# Designing a minibinder for orotidine 5'-phosphate decarboxylase

This site on gammaproteobacterial orotidine 5'-phosphate decarboxylase mixes greasy side chains, charges and exposed backbone. A binder must cover nonpolar surface without stranding polar groups that would otherwise bond to water.

Target sequence: MKTKKVHSILHNVIDPSSCRLKIGKEMFTRFGPQFVTQLQQQGFDIFLDLKFHDIPNTVARAVAAAADLGVWMVNVHASGGSRMMRAAKESLSSFGKEAPLLTAVTVLTSMDQSDLH

Starting 67-residue minibinder: DDIEIPEEVANNALLMLRMPLPDGDPNVFVAYRDKDGKTRIRVYRVDEQGNPTLIYGASGEFAVLPK

Modelled complex:
């Protein structure tokens, strides 16, 4: 097996100023918040793509935890409803300009049409 | 120190990090572009002799998003 040395993350073709990194559920579960903060320390903005979907208070607390990490963007499922999405948005009110972007994934982008009524 | 990873992964790398993972072992994280243009990840644990062992690989859970 042929090998190559590892020296620095900044020797790769991607530049932190030109892109952002998306991290999903499996990677976050395996590698945790430390992985996220290490990438941010290298200059990358992080989209934490966990698609929170739970009762309103639980989602609000999860979104606030993502904000504490300093991520660029976090998302929820729109199918969780207006109370959940409002709670998520309100949880960010204390972060000011440092708050992450909050987005919602719609049912049509994440589900087969047959899974709807 | 140099550590050894497969040439295909290294030659197509988008991002490489040397960092401790939650288990505390020295590890190398690599995001690379495969032959189909998809972004894949590989995480290697490196032993005292610099030999890598693949401990994790996935696609779709990590992406590079151009600004």
């Amino acid at each position: 097996m042929k090998t190559k040395k590892v020296h620095s993350i900044l020797h790769n073709v991607i530049d932190p100023s030109s892109c952002r990194l998306k991290i999903g559920k499996e990677m976050f579960t395996r590698f945790g918040p430390q992985f996220v903060t290490q990438l941010q320390q290298q200059g990358f903005d992080i989209f934490l793509d966990l698609k929170f979907h739970d009762i309103p208070n639980t989602v609000a607390r999860a979104v606030a935890a993502a904000a504490d990490l300093g991520v660029w963007m976090v998302n929820v499922h729109a199918s969780g409803g207006s109370r959940m999405m409002r709670a998520a948005k309100e949880s960010l009110s204390s972060f000011g300009k440092e708050a992450p972007l909050l987005t919602a994934v719609t049912v049509l982008t994440s589900m087969d049409q047959s899974d709807l009524h | 120190d140099d550590i050894e990873i497969p040439e295909e992964v290294a030659n197509n790398a988008l991002l490489m990090l040397r960092m401790p993972l939650p288990d505390g072992d020295p590890n190398v994280f690599v995001a690379y572009r495969d032959k189909d243009g998809k972004t894949r990840i590989r995480v290697y644990r490196v032993d005292e002799q610099g030999n890598p062992t693949l401990i994790y690989g996935a696609s779709g859970e990590f992406a590079v998003l151009p600004k």

All structures and binding effects here are computed, and none has been tested experimentally. Residues belong to the binder unless labelled as the target's.

## The binder's two ends

Q: G60 grazes target K22, while V64 packs on target I14, C19 and L21. Should G60K+V64K be considered a gain-of-binding design?

A: No, predicted binding falls sharply. K64 keeps only target C19, probably because a charged side chain suits this greasy patch poorly, though K60 may contribute.

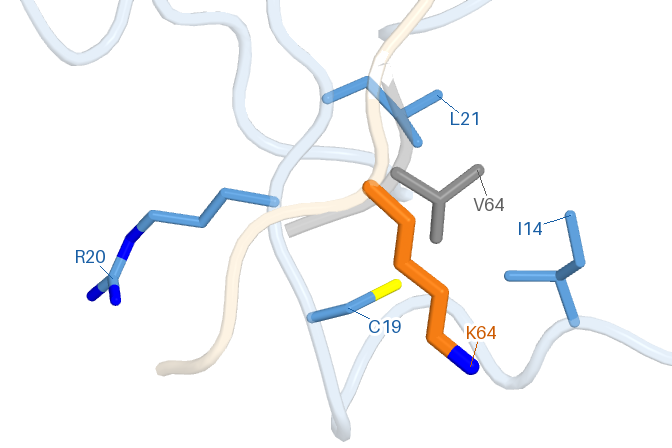
V64K beside target I14, C19, R20 and L21, with the old side chain gray, the new orange and the target blue. Throughout, dashed lines are the polar contacts of just the one model drawn; the text follows the consensus of the predictions, so the two can differ.

Q: D1 brushes target V6, I3 packs on it, and P26 has no steady contact. Does D1S+I3V+P26S leave binding unchanged?

A: No, predicted binding goes up, and this becomes the running best. V3 makes a backbone hydrogen bond with target V6, which may extend the strand pairing, though no substitution is tested alone.

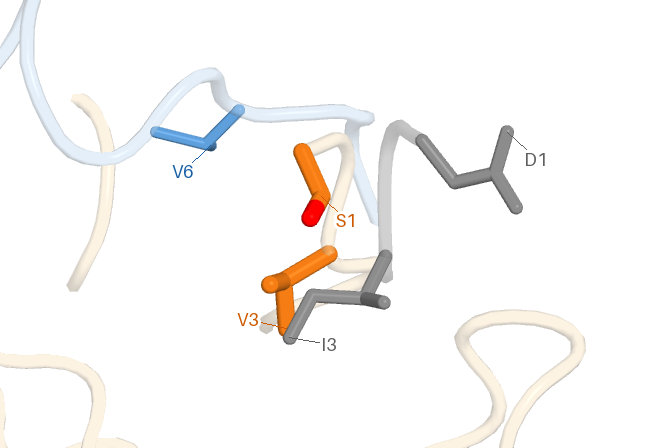
I3V and D1S near target V6.

Q: I5 pairs with target K4's backbone and packs on target V6; I41 touches target M27. Does I5A+I41Y make a better binder?

A: No, a much worse one in the model. Y41 keeps its partner, but A5 loses both. Isoleucine's branched side chain may help hold the strand in place.

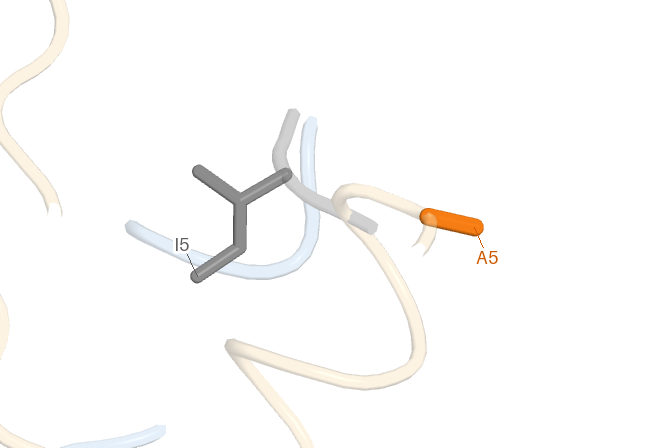
I5A, with the old binder laid onto the new pose.

Q: Besides I5's contacts, A10 rests on target K4, and F62 on target L21, I23, M27 and F35. How does I5Q+A10W+F62L bind compared with the running best?

A: Far more weakly, by prediction. The binder shifts, Q5 and W10 lack steady contacts, and L62 retains only target L21. Leucine may underfill the ring's place, but all three substitutions are suspects.

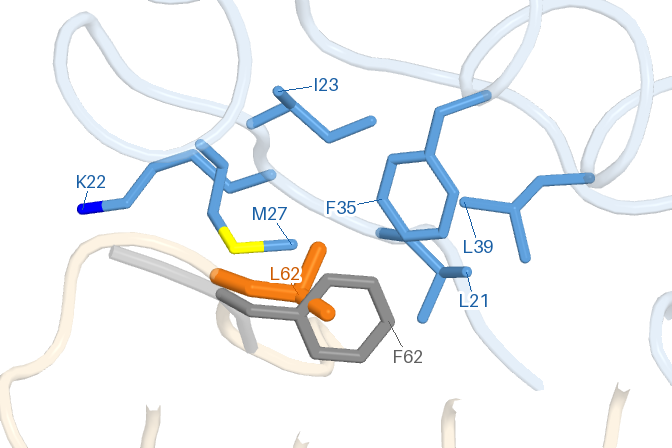
F62L among target L21, I23, M27 and F35.

## Strands and their edges

Q: L14 hydrogen-bonds to the backbone of target V13 and I14; V64 packs on target C19 and L21. Plainly, does L14F+V64I help or harm?

A: It harms predicted binding. Both new side chains touch target I14, but its backbone bond disappears, and L15 leaves target L21. Extra bulk may crowd this patch.

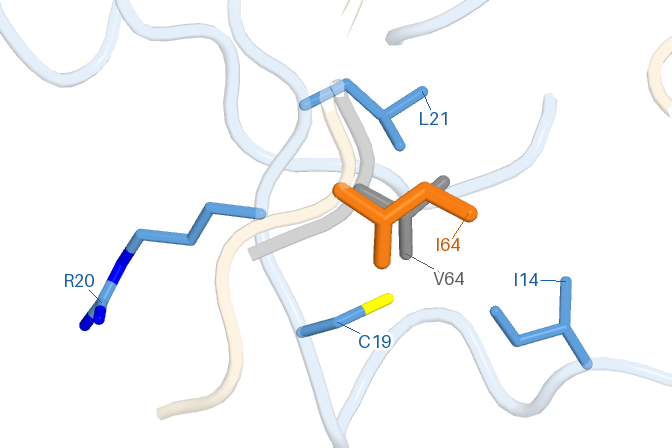
V64I beside target I14, C19 and L21.

Q: Neither G57 nor A58 steadily touches the target. Could you tell me whether G57D+A58S loses or gains affinity?

A: It gains predicted affinity and becomes the running best. V64 regains target I14, but neither new residue makes steady contact, so the cause is unclear.

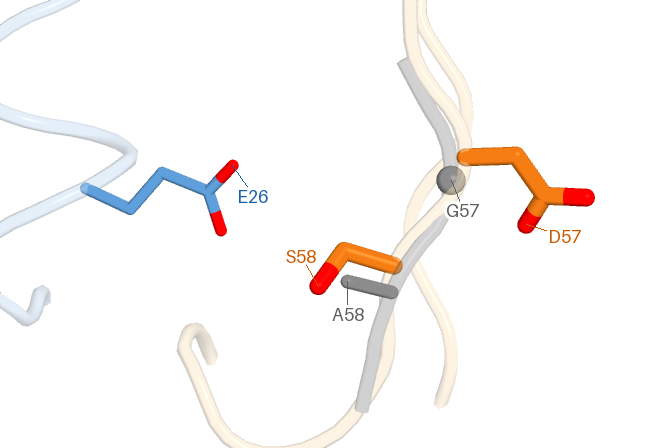
G57D and A58S near target E26.

Q: D2 hydrogen-bonds to target H7, and V3 to target V6's backbone. Does D2E+V3L count as a gain of binding?

A: No, the prediction is about neutral, so the running best stays. E2 trades its hydrogen bond for packing, while L3 keeps the backbone bond and packs on target V6 and S8. These changes may offset each other.

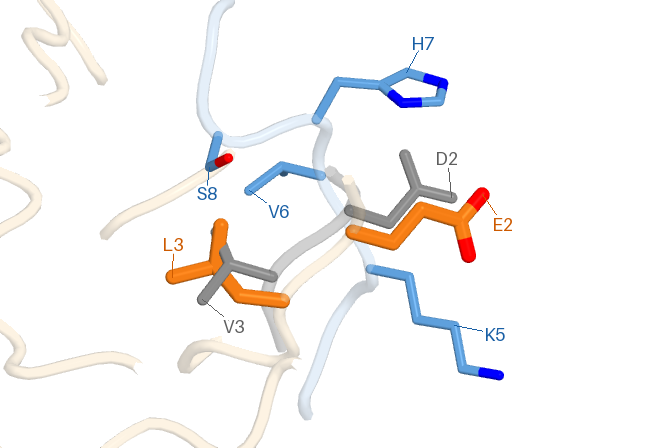
D2E and V3L along target K5, V6, H7 and S8.

Q: N27 grazes target F31. K67 lies along target S17 to R20 and forms a salt bridge with target D45. Is binding unchanged by N27V+K67I?

A: No, modelled binding goes down. V27 makes no steady contact. I67 loses the salt bridge and a hydrogen bond to target S17's backbone, suggesting that the positive charge matters.

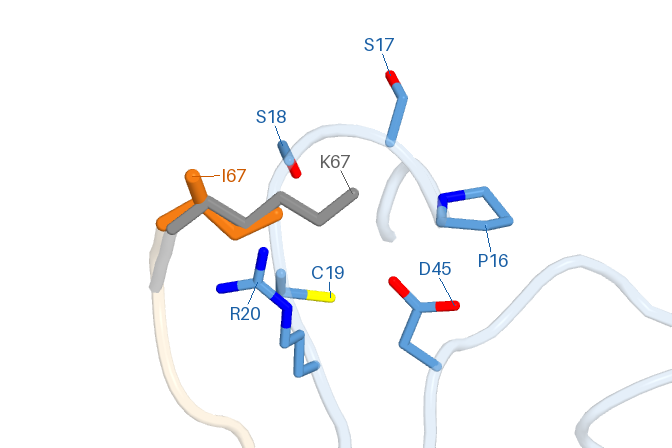
K67I near target S17, S18, R20 and D45.

## The hydrophobic face

Q: L17 packs on target F35, Q38 and L39; L65 on target R20, K22 and F47. Does L17V+L65G improve the binder?

A: No, it is predicted to be far worse. V17 moves toward target Q42 and F44, and G65 keeps only its backbone bond to target R20. Glycine removes packing and probably loosens the strand.

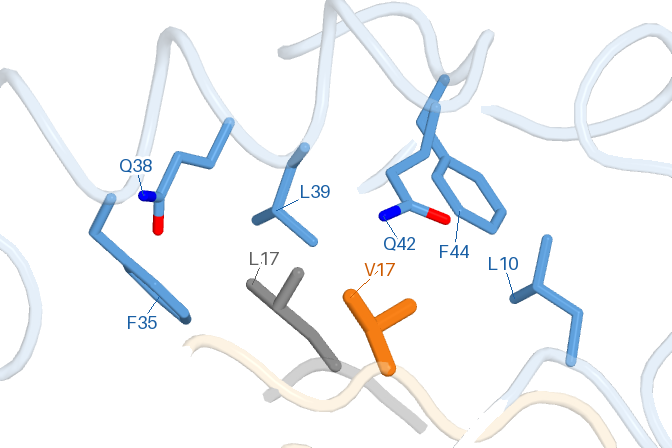
L17V among target F35, Q38, L39, Q42 and F44.

Q: E4 hydrogen-bonds to target T3, and F29 touches target M27, F31 and F35. How does E4D+F29H compare with the running best?

A: It is expected to bind more weakly. D4 switches to a salt bridge with target K5, and H29 loses target M27. A smaller, more polar ring may suit this greasy cluster less well.

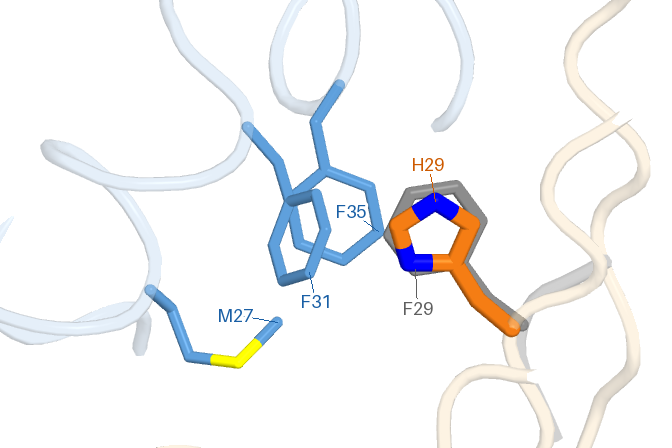
F29H facing target M27, F31 and F35.

Q: P6 touches target M1, L15 packs on target L21 and F44, and P66 skims target S18 and C19. Does P6Y+L15A+P66F help or harm?

A: It harms predicted binding greatly. Y6 adds target T3 and F66 still only skims, but A15 loses both hydrophobic partners, plausibly leaving a cavity.

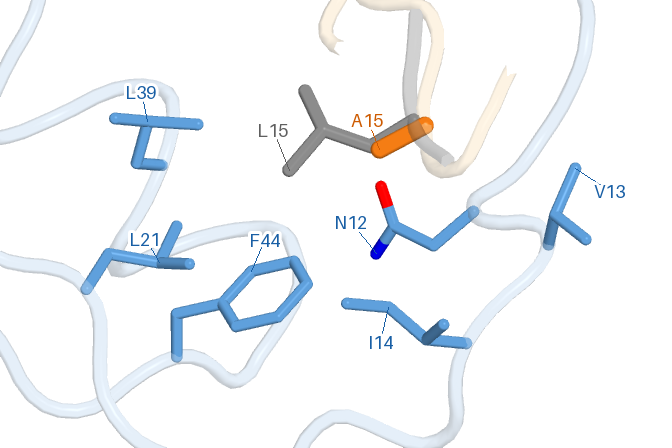
L15A near target N12, L21 and F44.

Q: V43 touches target F31, and E61 hydrogen-bonds to the backbone of target G24, K25 and E26. Would you say V43I+E61W loses or gains affinity?

A: It loses much of its predicted affinity. Both new residues touch target M27, but W61 gives up those hydrogen bonds. A carboxylate probably suits the exposed backbone amides at this helix's start, which tryptophan cannot cap.

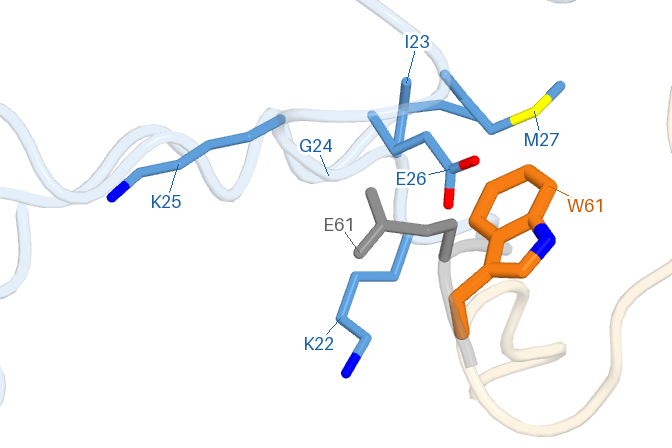
E61W beside target I23, G24, K25, E26 and M27.

Q: E7 pairs with target K2's backbone, and F62 sits among target L21, I23, M27 and F35. Is E7R+F62Y a gain-of-binding design?

A: No, computed binding drops steeply. R7 keeps the backbone bond, but Y62 leaves the pocket and merely brushes target K22. Its hydroxyl is probably costly to bury.

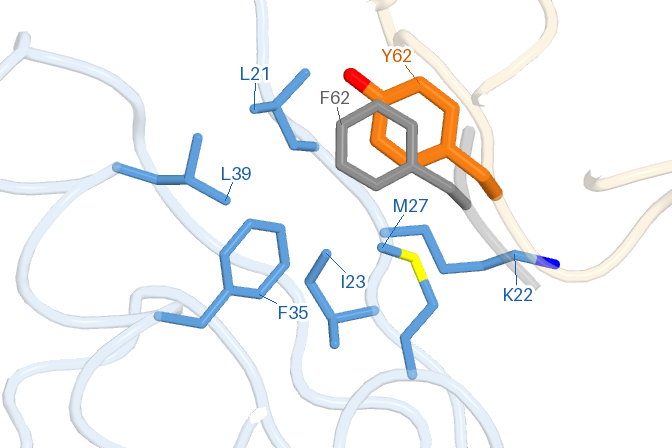
F62Y near target L21, K22, I23, M27 and F35.

## The last strand and the loops

Q: A63 pairs with and packs on target K22, and K67 bridges to target D45. Does A63L+K67R leave binding as it is?

A: No, predicted binding goes far down. Both keep those partners, though R67 loses a hydrogen bond to target S17, S1 leaves target S8, and L15 leaves target L21. These contacts do not identify the culprit.

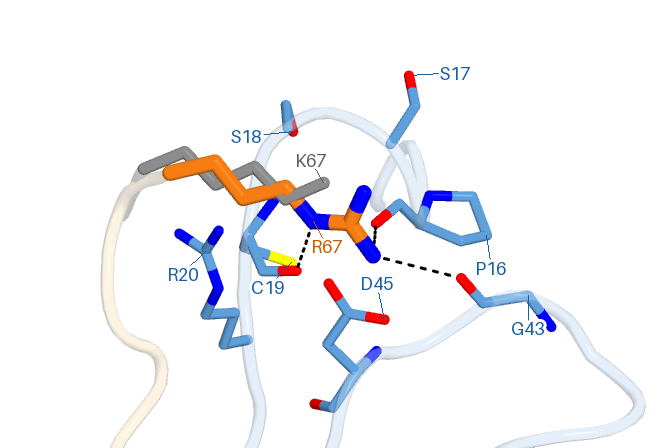
K67R near target S17, S18, R20 and D45.

Q: A13 barely reaches target V13, and G60 grazes target K22. Does A13V+G60D make a better binder?

A: Yes, by prediction, and it becomes the running best. V13 only brushes target H11 and D60 has no steady contact, but E61 gains a hydrogen bond to target M27's backbone. The benefit may come indirectly from loop shape.

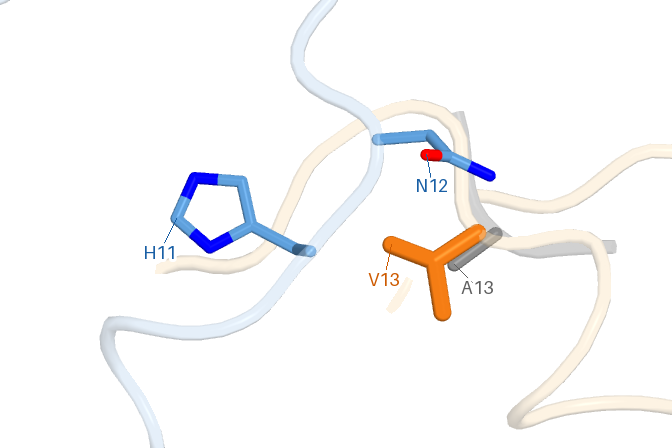
A13V near target H11 and N12.

Q: D2 still bonds to target H7, and K67 to target S17 and D45. How does D2E+K67R bind relative to the running best?

A: About equally in the model, so it is not kept. E2 packs on target V6 and H7, while R67 keeps the salt bridge and bonds to the backbone of target P16, S17 and C19. Arginine seems tolerated, pointing to A63L as the likelier cause of the earlier loss.

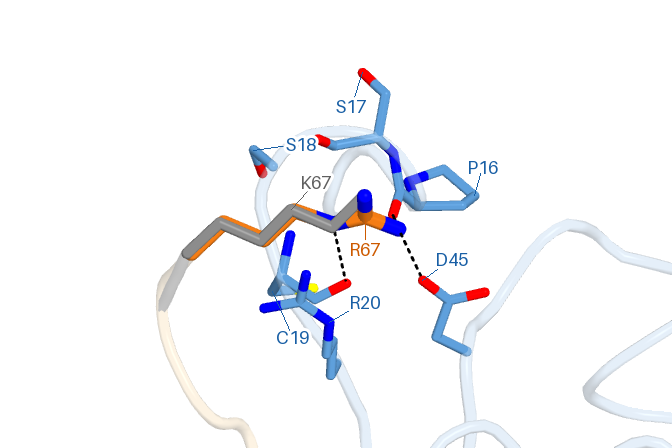
K67R beside target P16, S17, C19 and D45.

Q: F62 fills its pocket, and V64 touches target I14, C19 and L21. Does F62Y+V64M help or harm?

A: It badly harms predicted binding. M64 loses target C19, and Y62 again leaves the pocket, strengthening the suspicion against its hydroxyl.

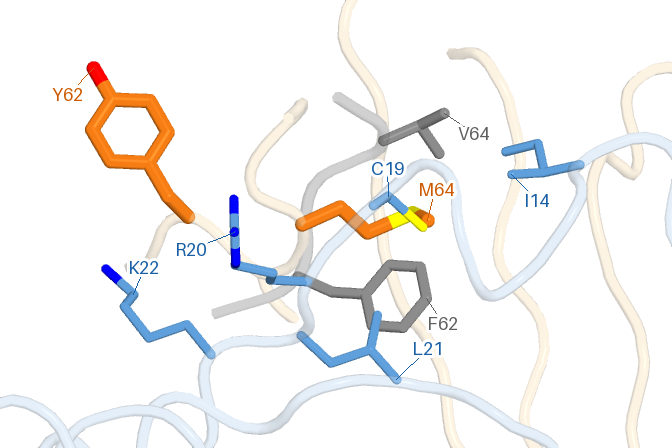
F62Y and V64M near target I14, C19, L21 and K22, with the old binder laid onto the new pose.

## The whole interface

The best design carries D1S+I3V+A13V+P26S+G57D+A58S+G60D and is predicted to bind far better than the start, with a confidently modelled interface.

Final sequence: SDVEIPEEVANNVLLMLRMPLPDGDSNVFVAYRDKDGKTRIRVYRVDEQGNPTLIYDSSDEFAVLPK

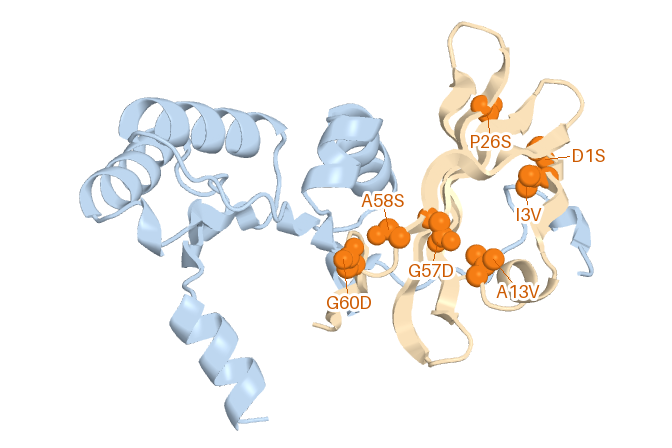
The final complex, with the target pale blue, the binder pale orange and substituted side chains as orange spheres.

The predictions favor backbone pairing at both ends of the binder: S1, V3, I5 and E7 along target K2 to S8, and A63 and L65 along target R20 to K22. They favor nonpolar side chains of the right size, especially F62 among target L21, I23, M27 and F35, supported by I5, L15, L17, F29, V64 and L65. At the edges, they favor E61 against the backbone of target G24 to M27, and lysine or arginine at 67 for target D45.

Because substitutions come in groups, individual blame remains an inference. Still, the models argue against shrinking the hydrophobic anchors, making 29 or 62 more polar, enlarging 63 or 64, and removing the charge at 61 or 67. The predicted gains come from modest substitutions around the periphery that leave these anchors in place.